The starting design is a 63-residue minibinder that lies across the transcriptional regulatory protein BasR. All structures and binding outcomes here come from computation, and none has been measured.

Target sequence: MRLLIVEDNVELAGLLAKGLRAVGYETDVLSTIDDASTALRTTFYAALILDLGLPDGDGLTLLREIRHRNIPIPVLVLTARGGLQDRVHGLRSGADDYLVKPFALEELVARLEAQLRRPGHLLGGVLRIANLEFDTGNRQASINGQPQLLSSRETAVLELLMRSKGRVVSKKQVEDHIFGHSNEIASNAVEVYVHRLRKQLADKGAKIQVHTIRGVGYLLAEDK

Starting binder: ESEIDIDEVEVDESEDFDVEEATLILQPKTDENGREYYRLYAYDIDRPRKRLLREMDNPRRRR

The two are predicted to dock like this:
């Protein structure tokens, strides 16, 4: 799973990235609201770790943008402001949880994992786009209520594309998602699985398109 | 097949291009010296049009 860390303090960002990688997460580290906004619009992240004190403004601005765009990922806010009013303001702005600095890395990991396990968050529930549904609990795709038989890798591709609705998913992101750390990936394997998935979705009447953005990646969109 | 080549998409310079509702496409590029960078486009999938928003080194790494 890939996490976004938005923190301008280089030492803290490095400690967070190192600690989260040690427990098995991939991490991107950005230091500004503007860069984070672009990243969130171009890459799927399973969660956001957000420092409020950023050089280009209040980090709550980014949080409000995320919620306005209906990006339902868990957001853990890092703050030096631990007063009751500050905590209430953060939660009313759509934060899932908060941590007051200083904090133990173990506490951050525990809160993050609690958020990632919750039903109805990005990792739980049912994903829906047009007449296509994906039950994340049993990894079952359905079109017009009819269960679809997909290979494990086709299922993984579909899940990633549906979680990334409205964003282009790079070939590299697809490779990382379905093959992980394997050094034995065939150079065209992603294209094969995307082609097979696209064909089955079309054959079964899914009202979606999987677009190929040449040299960039793949985009799932609803039919017009 | 549903393939889009962002380099062939028409540029939209109008004031009513809605960047906030557009799909953002981060296209990898290589300069004359072999250095990697990216072009960030706003792309309107419903009316295939694009606008270059900026160029950037790597959105996943710190500068």
């Amino acid at each position: 799973m890939r996490l976004l860390i938005v923190e301008d303090n280089v030492e803290l960002a490095g400690l967070l990235a190192k600690g989260l990688r040690a427990v098995g997460y991939e991490t991107d580290v950005l230091s500004t609201i503007d860069d984070a906004s672009t990243a969130l619009r171009t890459t799927f992240y399973a969660a956001l770790i957000l420092d409020l004190g950023l050089p280009d403004g209040d980090g709550l601005t980014l949080l409000r943008e995320i919620r306005h765009r209906n990006i339902p990922i868990p957001v853990l806010v890092l703050t030096a402001r631990g007063g009751l009013q500050d905590r209430v303001h953060g939660l009313r702005s759509g934060a899932d949880d908060y941590l007051v600095k200083p904090f133990a890395l173990e506490e951050l990991v525990a809160r993050l994992e609690a958020q990632l396990r919750r039903p109805g968050h990005l990792l739980g529930g049912v994903l829906r786009i047009a007449n296509l549904e994906f039950d994340t609990g049993n990894r079952q795709a359905s079109i017009n209520g009819q269960p679809q038989l997909l290979s494990s890798r086709e299922t993984a591709v579909l899940e990633l594309l549906m979680r990334s609705k409205g964003r282009v998913v790079s070939k590299k992101q697809v490779e990382d998602h379905i093959f992980g750390h394997s050094n034995e990936i065939a150079s065209n394997a992603v294209e094969v699985y995307v082609h097979r998935l696209r064909k089955q979705l079309a054959d079964k009447g899914a009202k979606i398109q999987v677009h190929t953005i040449r040299g960039v990646g793949y985009l799932l969109a609803e039919d017009k | 097949e549903s393939e889009i080549d962002i380099d062939e998409v028409e540029v939209d310079e109008s004031e009513d291009f809605d960047v906030e509702e557009a799909t953002l496409i981060l296209q990898p590029k290589t300069d004359e010296n072999g250095r990697e960078y990216y072009r960030l486009y706003a792309y309107d999938i419903d009316r295939p049009r694009k606008r270059l928003l900026r160029e950037m080194d790597n959105p996943r790494r710190r500068r």

The binder's N-terminal loop pairs backbone to backbone with the target around Thr212 and Arg214. Its strands cover the target's Val168, Val216, Leu219 and a helix bearing Thr38, Arg41 and Thr42, while its tail reaches the target's Asp28 and Val29.

Each candidate is made from, and compared with, the working design, the best so far. Mutated residues are always the binder's, and the partners they touch are the target's.

## Candidate 1

What does L24F/L26F/P28L do? Leu24 packs against Arg41 and Thr42, Leu26 against Thr42, and Pro28 grazes Gly215 and Val216.

Binding is predicted to weaken sharply, and no reliable pose emerges. The larger side chains may crowd the strand against the target.

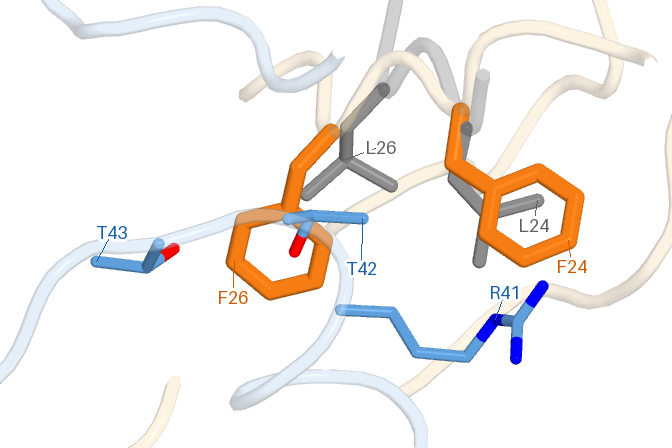
L24F and L26F near target Arg41 and Thr42, with old side chains gray, new ones orange and target residues blue. The close-ups each come from a single predicted structure, whose polar contacts are dashed; the discussion ignores those that don't recur across predictions.

## Candidate 2

How does T23V/R60Y/R63Y fare? Thr23 rests on Leu219 and Arg60 on Asp28, while Arg63 has no steady partner.

The set is predicted to strengthen binding and becomes the working design. Val23 keeps Leu219, and Tyr60 adds Leu30. Tyr63 lies against Val10, Ala13, Gly14, Ala17 and Val29, its backbone hydrogen-bonding to Arg21. Binder Arg61 now pairs with Val29's backbone, and binder Pro59 meets Leu30 and Asp35. Covering this largely nonpolar patch probably anchors the tail.

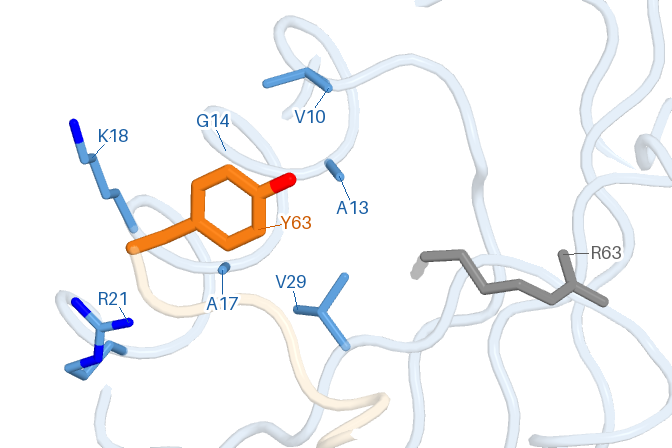
R63Y near target Val10, Ala17 and Val29, with the old binder laid onto the new pose.

## Candidate 3

What follows from E1D/I45K/R61F? Glu1 now has no steady partner, Ile45 touches His211, and Arg61 packs and pairs with Val29.

The prediction is weaker binding. Asp1 stays free, Lys45 only brushes Ala221, and Phe61 loses the backbone pairing. Binder Pro59 also loses its contacts, suggesting a loosened tail.

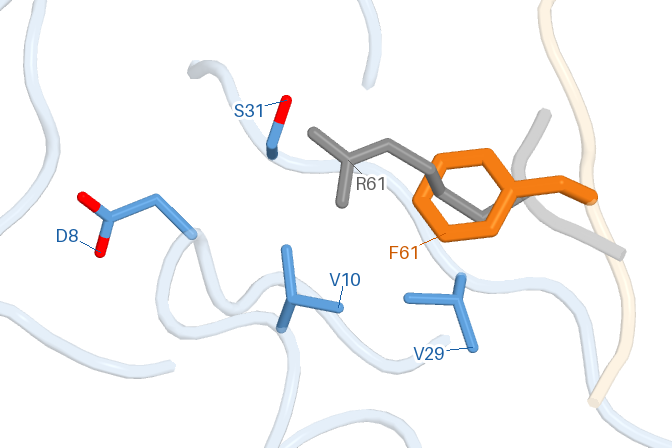
R61F near target Asp8 and Val29.

## Candidate 4

Where does E1R/E3A/D5Q/L26Y lead? Glu1 is free, Glu3 touches Thr212 and forms a salt bridge with Arg214, Asp5 rests on Arg214, and Leu26 skims Thr42 and Val216.

These mutations are predicted to be very harmful, leaving no trustworthy pose. Lost negative charge near the target's Arg214, or an aromatic ring at binder position 26, could be responsible.

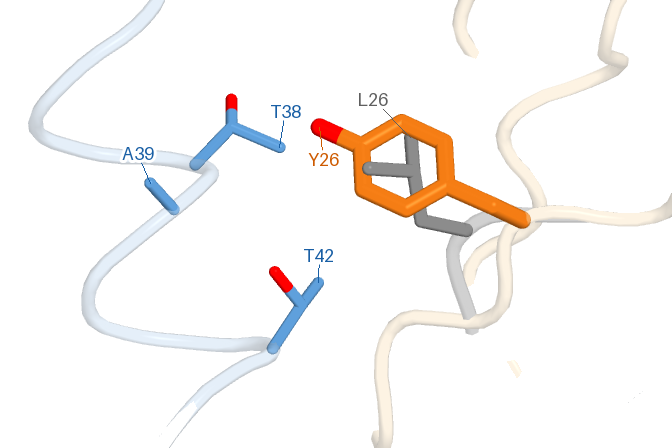
L26Y near target Thr38 and Thr42.

## Candidate 5

What about E20Q/L24I? Glu20 forms a salt bridge with Arg69, and Leu24 sits on Arg41 and Thr42.

The pair is predicted to be harmless but no gain, so the working design stays. Ile24 keeps both partners. Gln20 trades the salt bridge for a backbone hydrogen bond to Arg41, which may compensate.

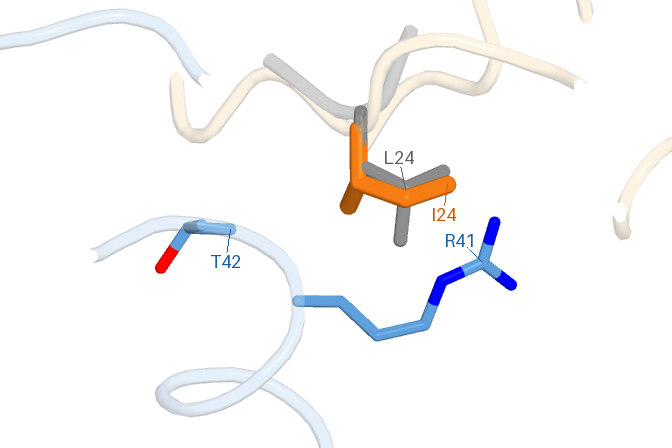
L24I beside target Arg41 and Thr42.

## Candidate 6

How does I4F/V23K/I25L compare? Ile4 packs against His211 and Ile213 and pairs with Thr212 and Arg214. Val23 touches Leu219, and Ile25 touches Val168, Ile213 and Val216.

Predicted binding weakens greatly. Phe4 keeps the pairing but loses His211, Leu25 retains only Val168, and Lys23 lies against Gly166 and Leu219. This greasy surface probably suits compact, branched side chains better than a ring or a charge.

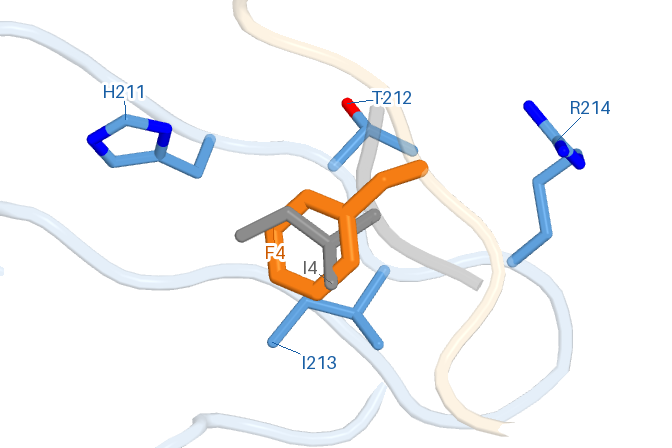
I4F near target His211 and Ile213.

## Candidate 7

What comes of L24I/K50V? Leu24 contacts Arg41 and Thr42, and Lys50 has no steady partner.

Together they are predicted to be helpful, and both enter the working design. Ile24 keeps the same partners, and Val50 stays off the target. Binder Ile6 gains Ile213 as binder Ile25 loses it, and the backbones of binder Val19 and Glu20 bond to Arg41. The benefit may be indirect, since valine and isoleucine both favor strands.

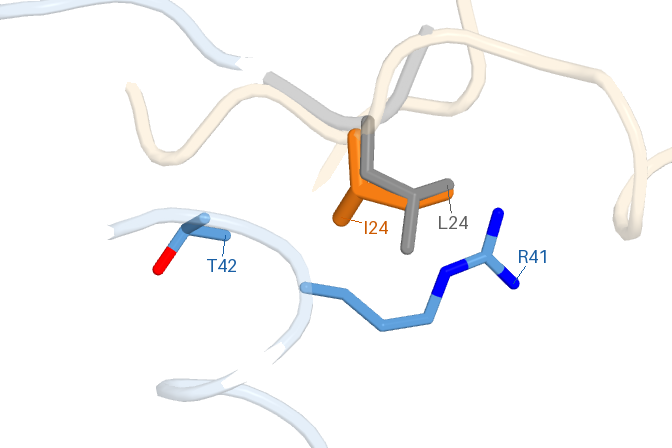
L24I against target Arg41 and Thr42.

## Candidate 8

What happens with S2E/D5P/I6Q/R61K? Ser2 contacts Gln209, His211 and Thr212, Asp5 bridges to Arg214, and Ile6 touches Ile213. Arg61 bonds to the backbones of Asp8 and Val29.

The set is predicted to weaken binding severely. Glu2 and Pro5 make no steady contact, Gln6 moves to Arg214 and Gly215, and Lys61 keeps only Val29. Binder Ile4 loses its pairing with Thr212, perhaps because proline distorts the extended backbone.

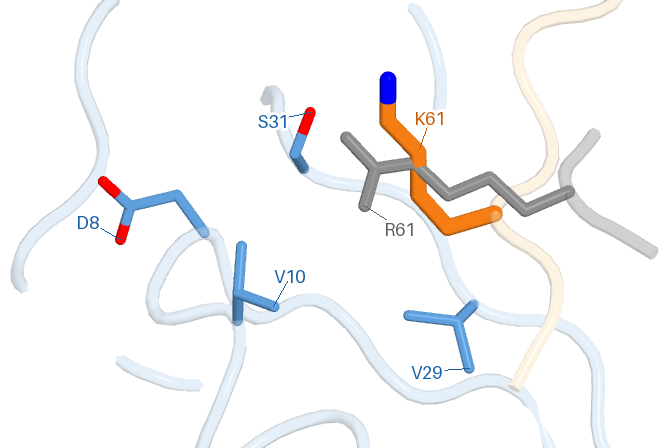
R61K near target Asp8 and Val29.

## Candidate 9

What is the effect of I6L/D18N/I45N/P48L? Ile6 touches Ile213 and Ile45 touches His211, while Asp18 and Pro48 lack steady partners.

Stronger binding is predicted, and all four mutations are carried forward. Leu6 keeps Ile213, Asn45 only grazes His211, Leu219 and Ala221, and the other two stay clear of the target. The contacts do not explain the gain.

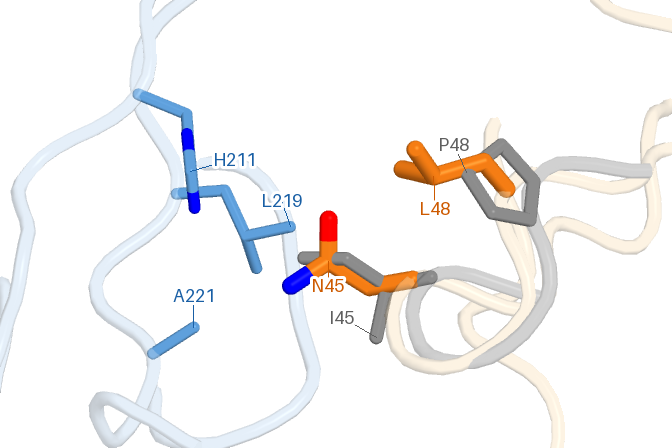
I45N and P48L, with target His211, Leu219 and Ala221.

## Candidate 10

How does A22Y/Y63S turn out? Ala22's backbone bonds to Arg41, and Tyr63 covers the patch around Ala13 and Val29.

This pair is predicted to be harmful. Tyr22 merely brushes Arg41, and Ser63 holds nothing steadily, probably being too small and polar for the patch.

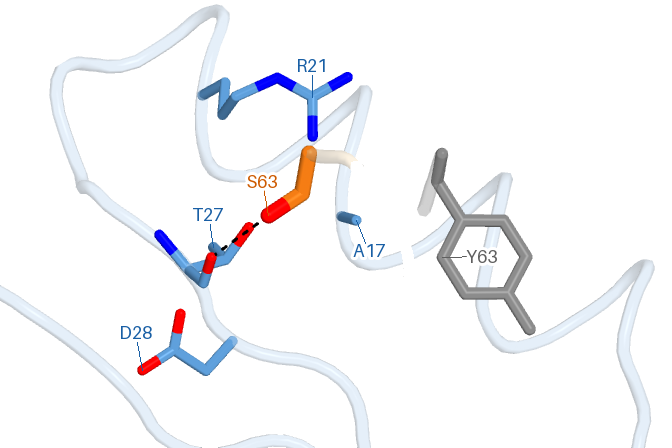
Y63S near target Ala17 and Arg21, with the old binder laid onto the new pose.

## Candidate 11

What does D5E/I24Y/R35N/Y63R bring? Asp5 rests on Arg214, Ile24 on Arg41 and Thr42, and Tyr63 on its nonpolar patch. Arg35 is free.

Binding is predicted to weaken. Glu5 gains a salt bridge with Arg214 and Asn35 stays free, but Tyr24 loses Thr42 and Arg63 leaves the patch. The lost packing seems to outweigh the added charge pair.

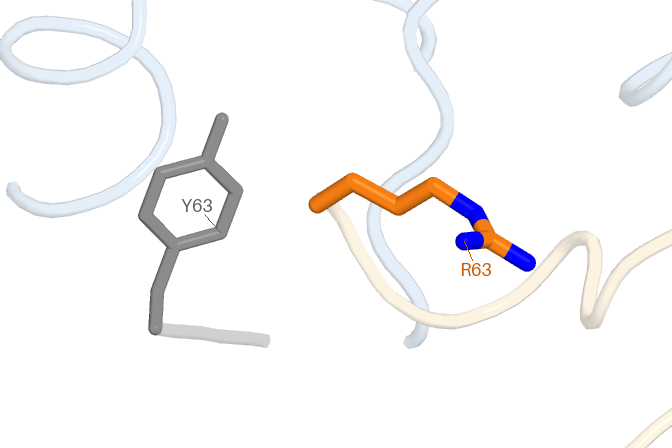
Y63R, with the old binder laid onto the new pose and no target residue close enough to draw.

## Candidate 12

And I4M/E20K/Q27M? Ile4 holds the stretch from His211 to Arg214, Glu20 bridges to Arg41 and Arg69, and Gln27 touches Val216.

A large loss of binding is predicted. Both methionines keep the old contacts, while Lys20 keeps only a backbone bond to Arg41. Since neutral glutamine was tolerated here, repulsion between lysine and the target's arginines is a plausible cause.

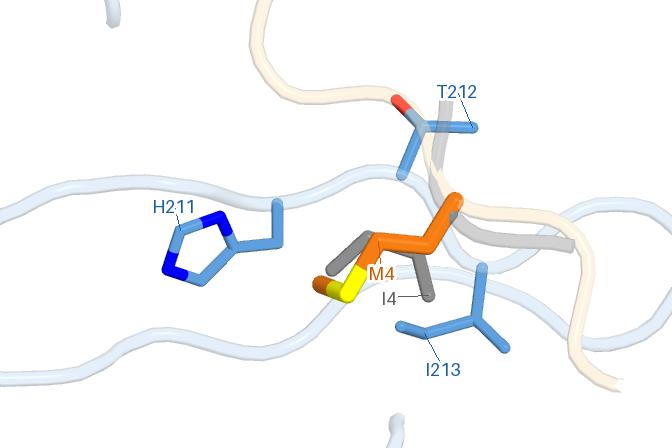
I4M near target His211 and Ile213.

## Candidate 13

What results from R35N/Y60R/Y63R? Arg35 is free, Tyr60 lies on Asp28 and Leu30, and Tyr63 covers its patch.

The trio is predicted to be highly harmful, with no dependable pose. Removing both tyrosines probably costs the tail its anchor.

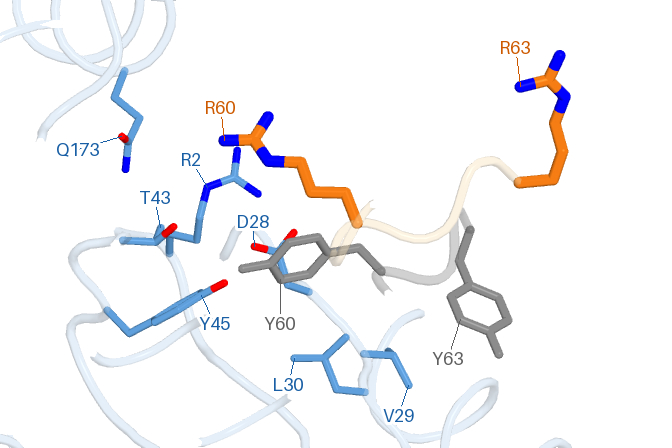
Y60R and Y63R near target Asp28, Val29 and Leu30.

## Candidate 14

How does E3N/Y63Q do? Glu3 contacts Thr212 and Arg214, and Tyr63 occupies the patch around Ala13.

The changes are predicted to weaken binding. Asn3 loses the salt bridge and hardly reaches Thr212, while Gln63 finds no steady partner. Either end of the binder could account for the decline.

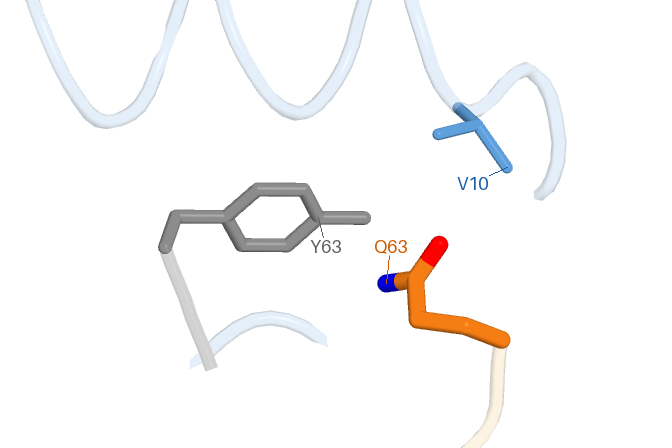
Y63Q near target Val10, with the old binder laid onto the new pose.

## Candidate 15

What does V19Y/N45W/R54H change? Val19's backbone bonds to Arg41, Asn45 skims His211, Leu219 and Ala221, and Arg54 bridges to Asp34.

Predicted binding is far weaker, and the pose is uncertain. The bulky rings may not fit, and a shorter, mostly neutral histidine is unlikely to preserve the salt bridge.

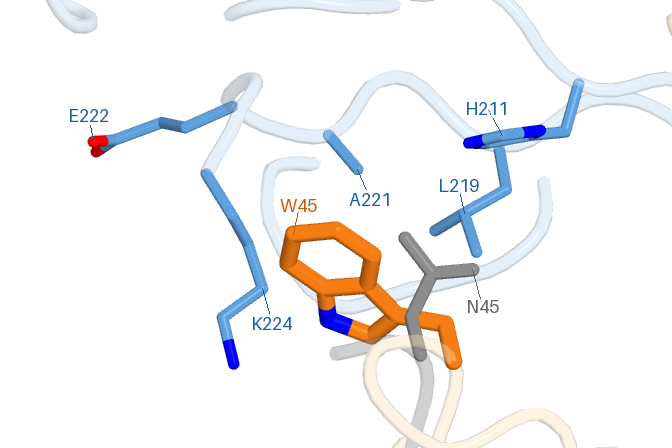
N45W near target His211, Leu219 and Ala221.

## Candidate 16

Where does E3R/L6F/I24L/R61L leave things? Glu3 contacts Thr212 and Arg214, Leu6 touches Ile213, Ile24 touches Arg41 and Thr42, and Arg61 holds Asp8 and Val29.

The set is predicted to do great harm, and no convincing pose remains. Arg3 may repel the target's Arg214, and leucine cannot donate side-chain hydrogen bonds as Arg61 can.

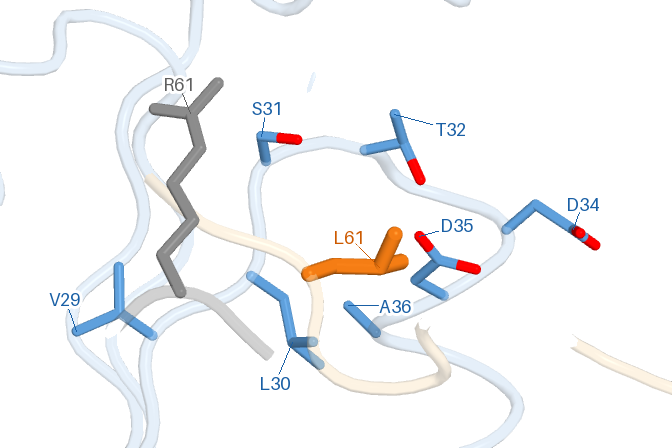
R61L near target Val29, Leu30 and Ser31, with the variant laid onto the earlier design's pose.

## Candidate 17

What about P28E/Y43F/Y60R? Pro28 grazes Gly215 and Val216, Tyr43 grazes Leu219, and Tyr60 rests on Asp28 and Leu30.

Binding is predicted to weaken substantially. Yet Phe43 packs against Leu219, and Arg60 keeps both partners while adding a salt bridge to Asp28 and hydrogen bonds to Thr43 and Tyr45. Glu28 has no steady partner, and binder Tyr63 loses Val10. The contacts do not account for so large a drop.

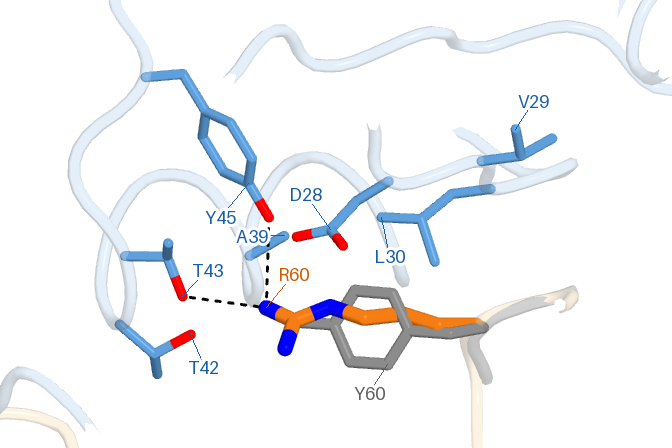
Y60R near target Asp28, Leu30, Thr43 and Tyr45.

## Candidate 18

How does E3P/M56E fare? Glu3 contacts Thr212 and Arg214, and Met56 brushes Asp35.

The pair is predicted to be very harmful, yielding no reliable pose. Proline removes the charge that met the target's Arg214, and Glu56 may be repelled by Asp35.

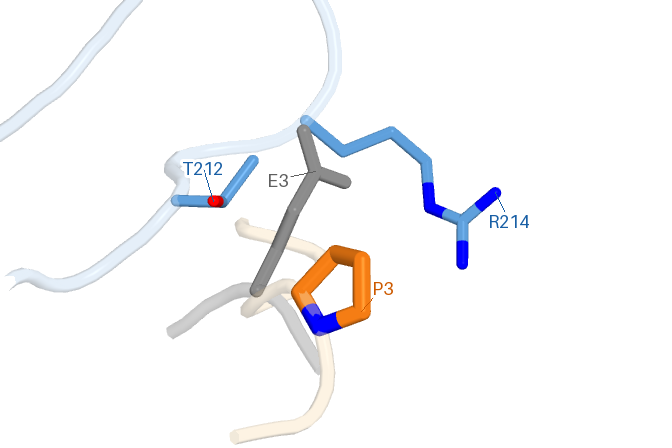
E3P near target Thr212 and Arg214.

## What BasR favors

Candidate 9 is the best overall, carrying I6L/D18N/T23V/L24I/I45N/P48L/K50V/R60Y/R63Y. It is predicted to bind far better than the start, with a confidently modelled interface.

Final binder: ESEIDLDEVEVDESEDFNVEEAVIILQPKTDENGREYYRLYAYDNDRLRVRLLREMDNPYRRY

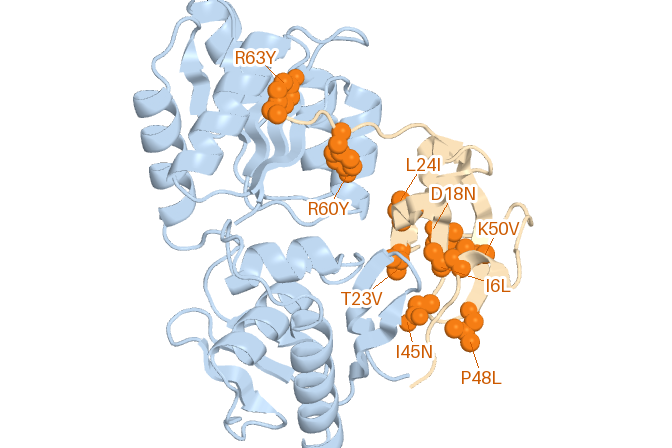
The final complex, with the target pale blue, the binder pale orange and side chains that differ from the start as orange spheres.

Every candidate combines mutations, so preferences at single positions are inferences. At the binder's N-terminus, the predictions favor Glu3 facing the target's Arg214, and aliphatic Ile4 and Leu6 on Ile213, with the backbone pairing intact. In the first strand they favor branched, nonpolar residues at binder positions 23 to 26, against the target's Leu219, Val168, Val216, Arg41 and Thr42. Binder Glu20 and Arg54 complement the target's Arg41, Arg69 and Asp34. In the tail, the predictions favor Tyr60 on Leu30, Arg61 at Asp8 and Val29, and Tyr63 on the patch around Ala13.

They disfavor positive charge at binder positions 3 and 20, proline at 3 or 5, aromatic rings at 4, 6, 24 or 26, and serine, glutamine or arginine in place of Tyr63.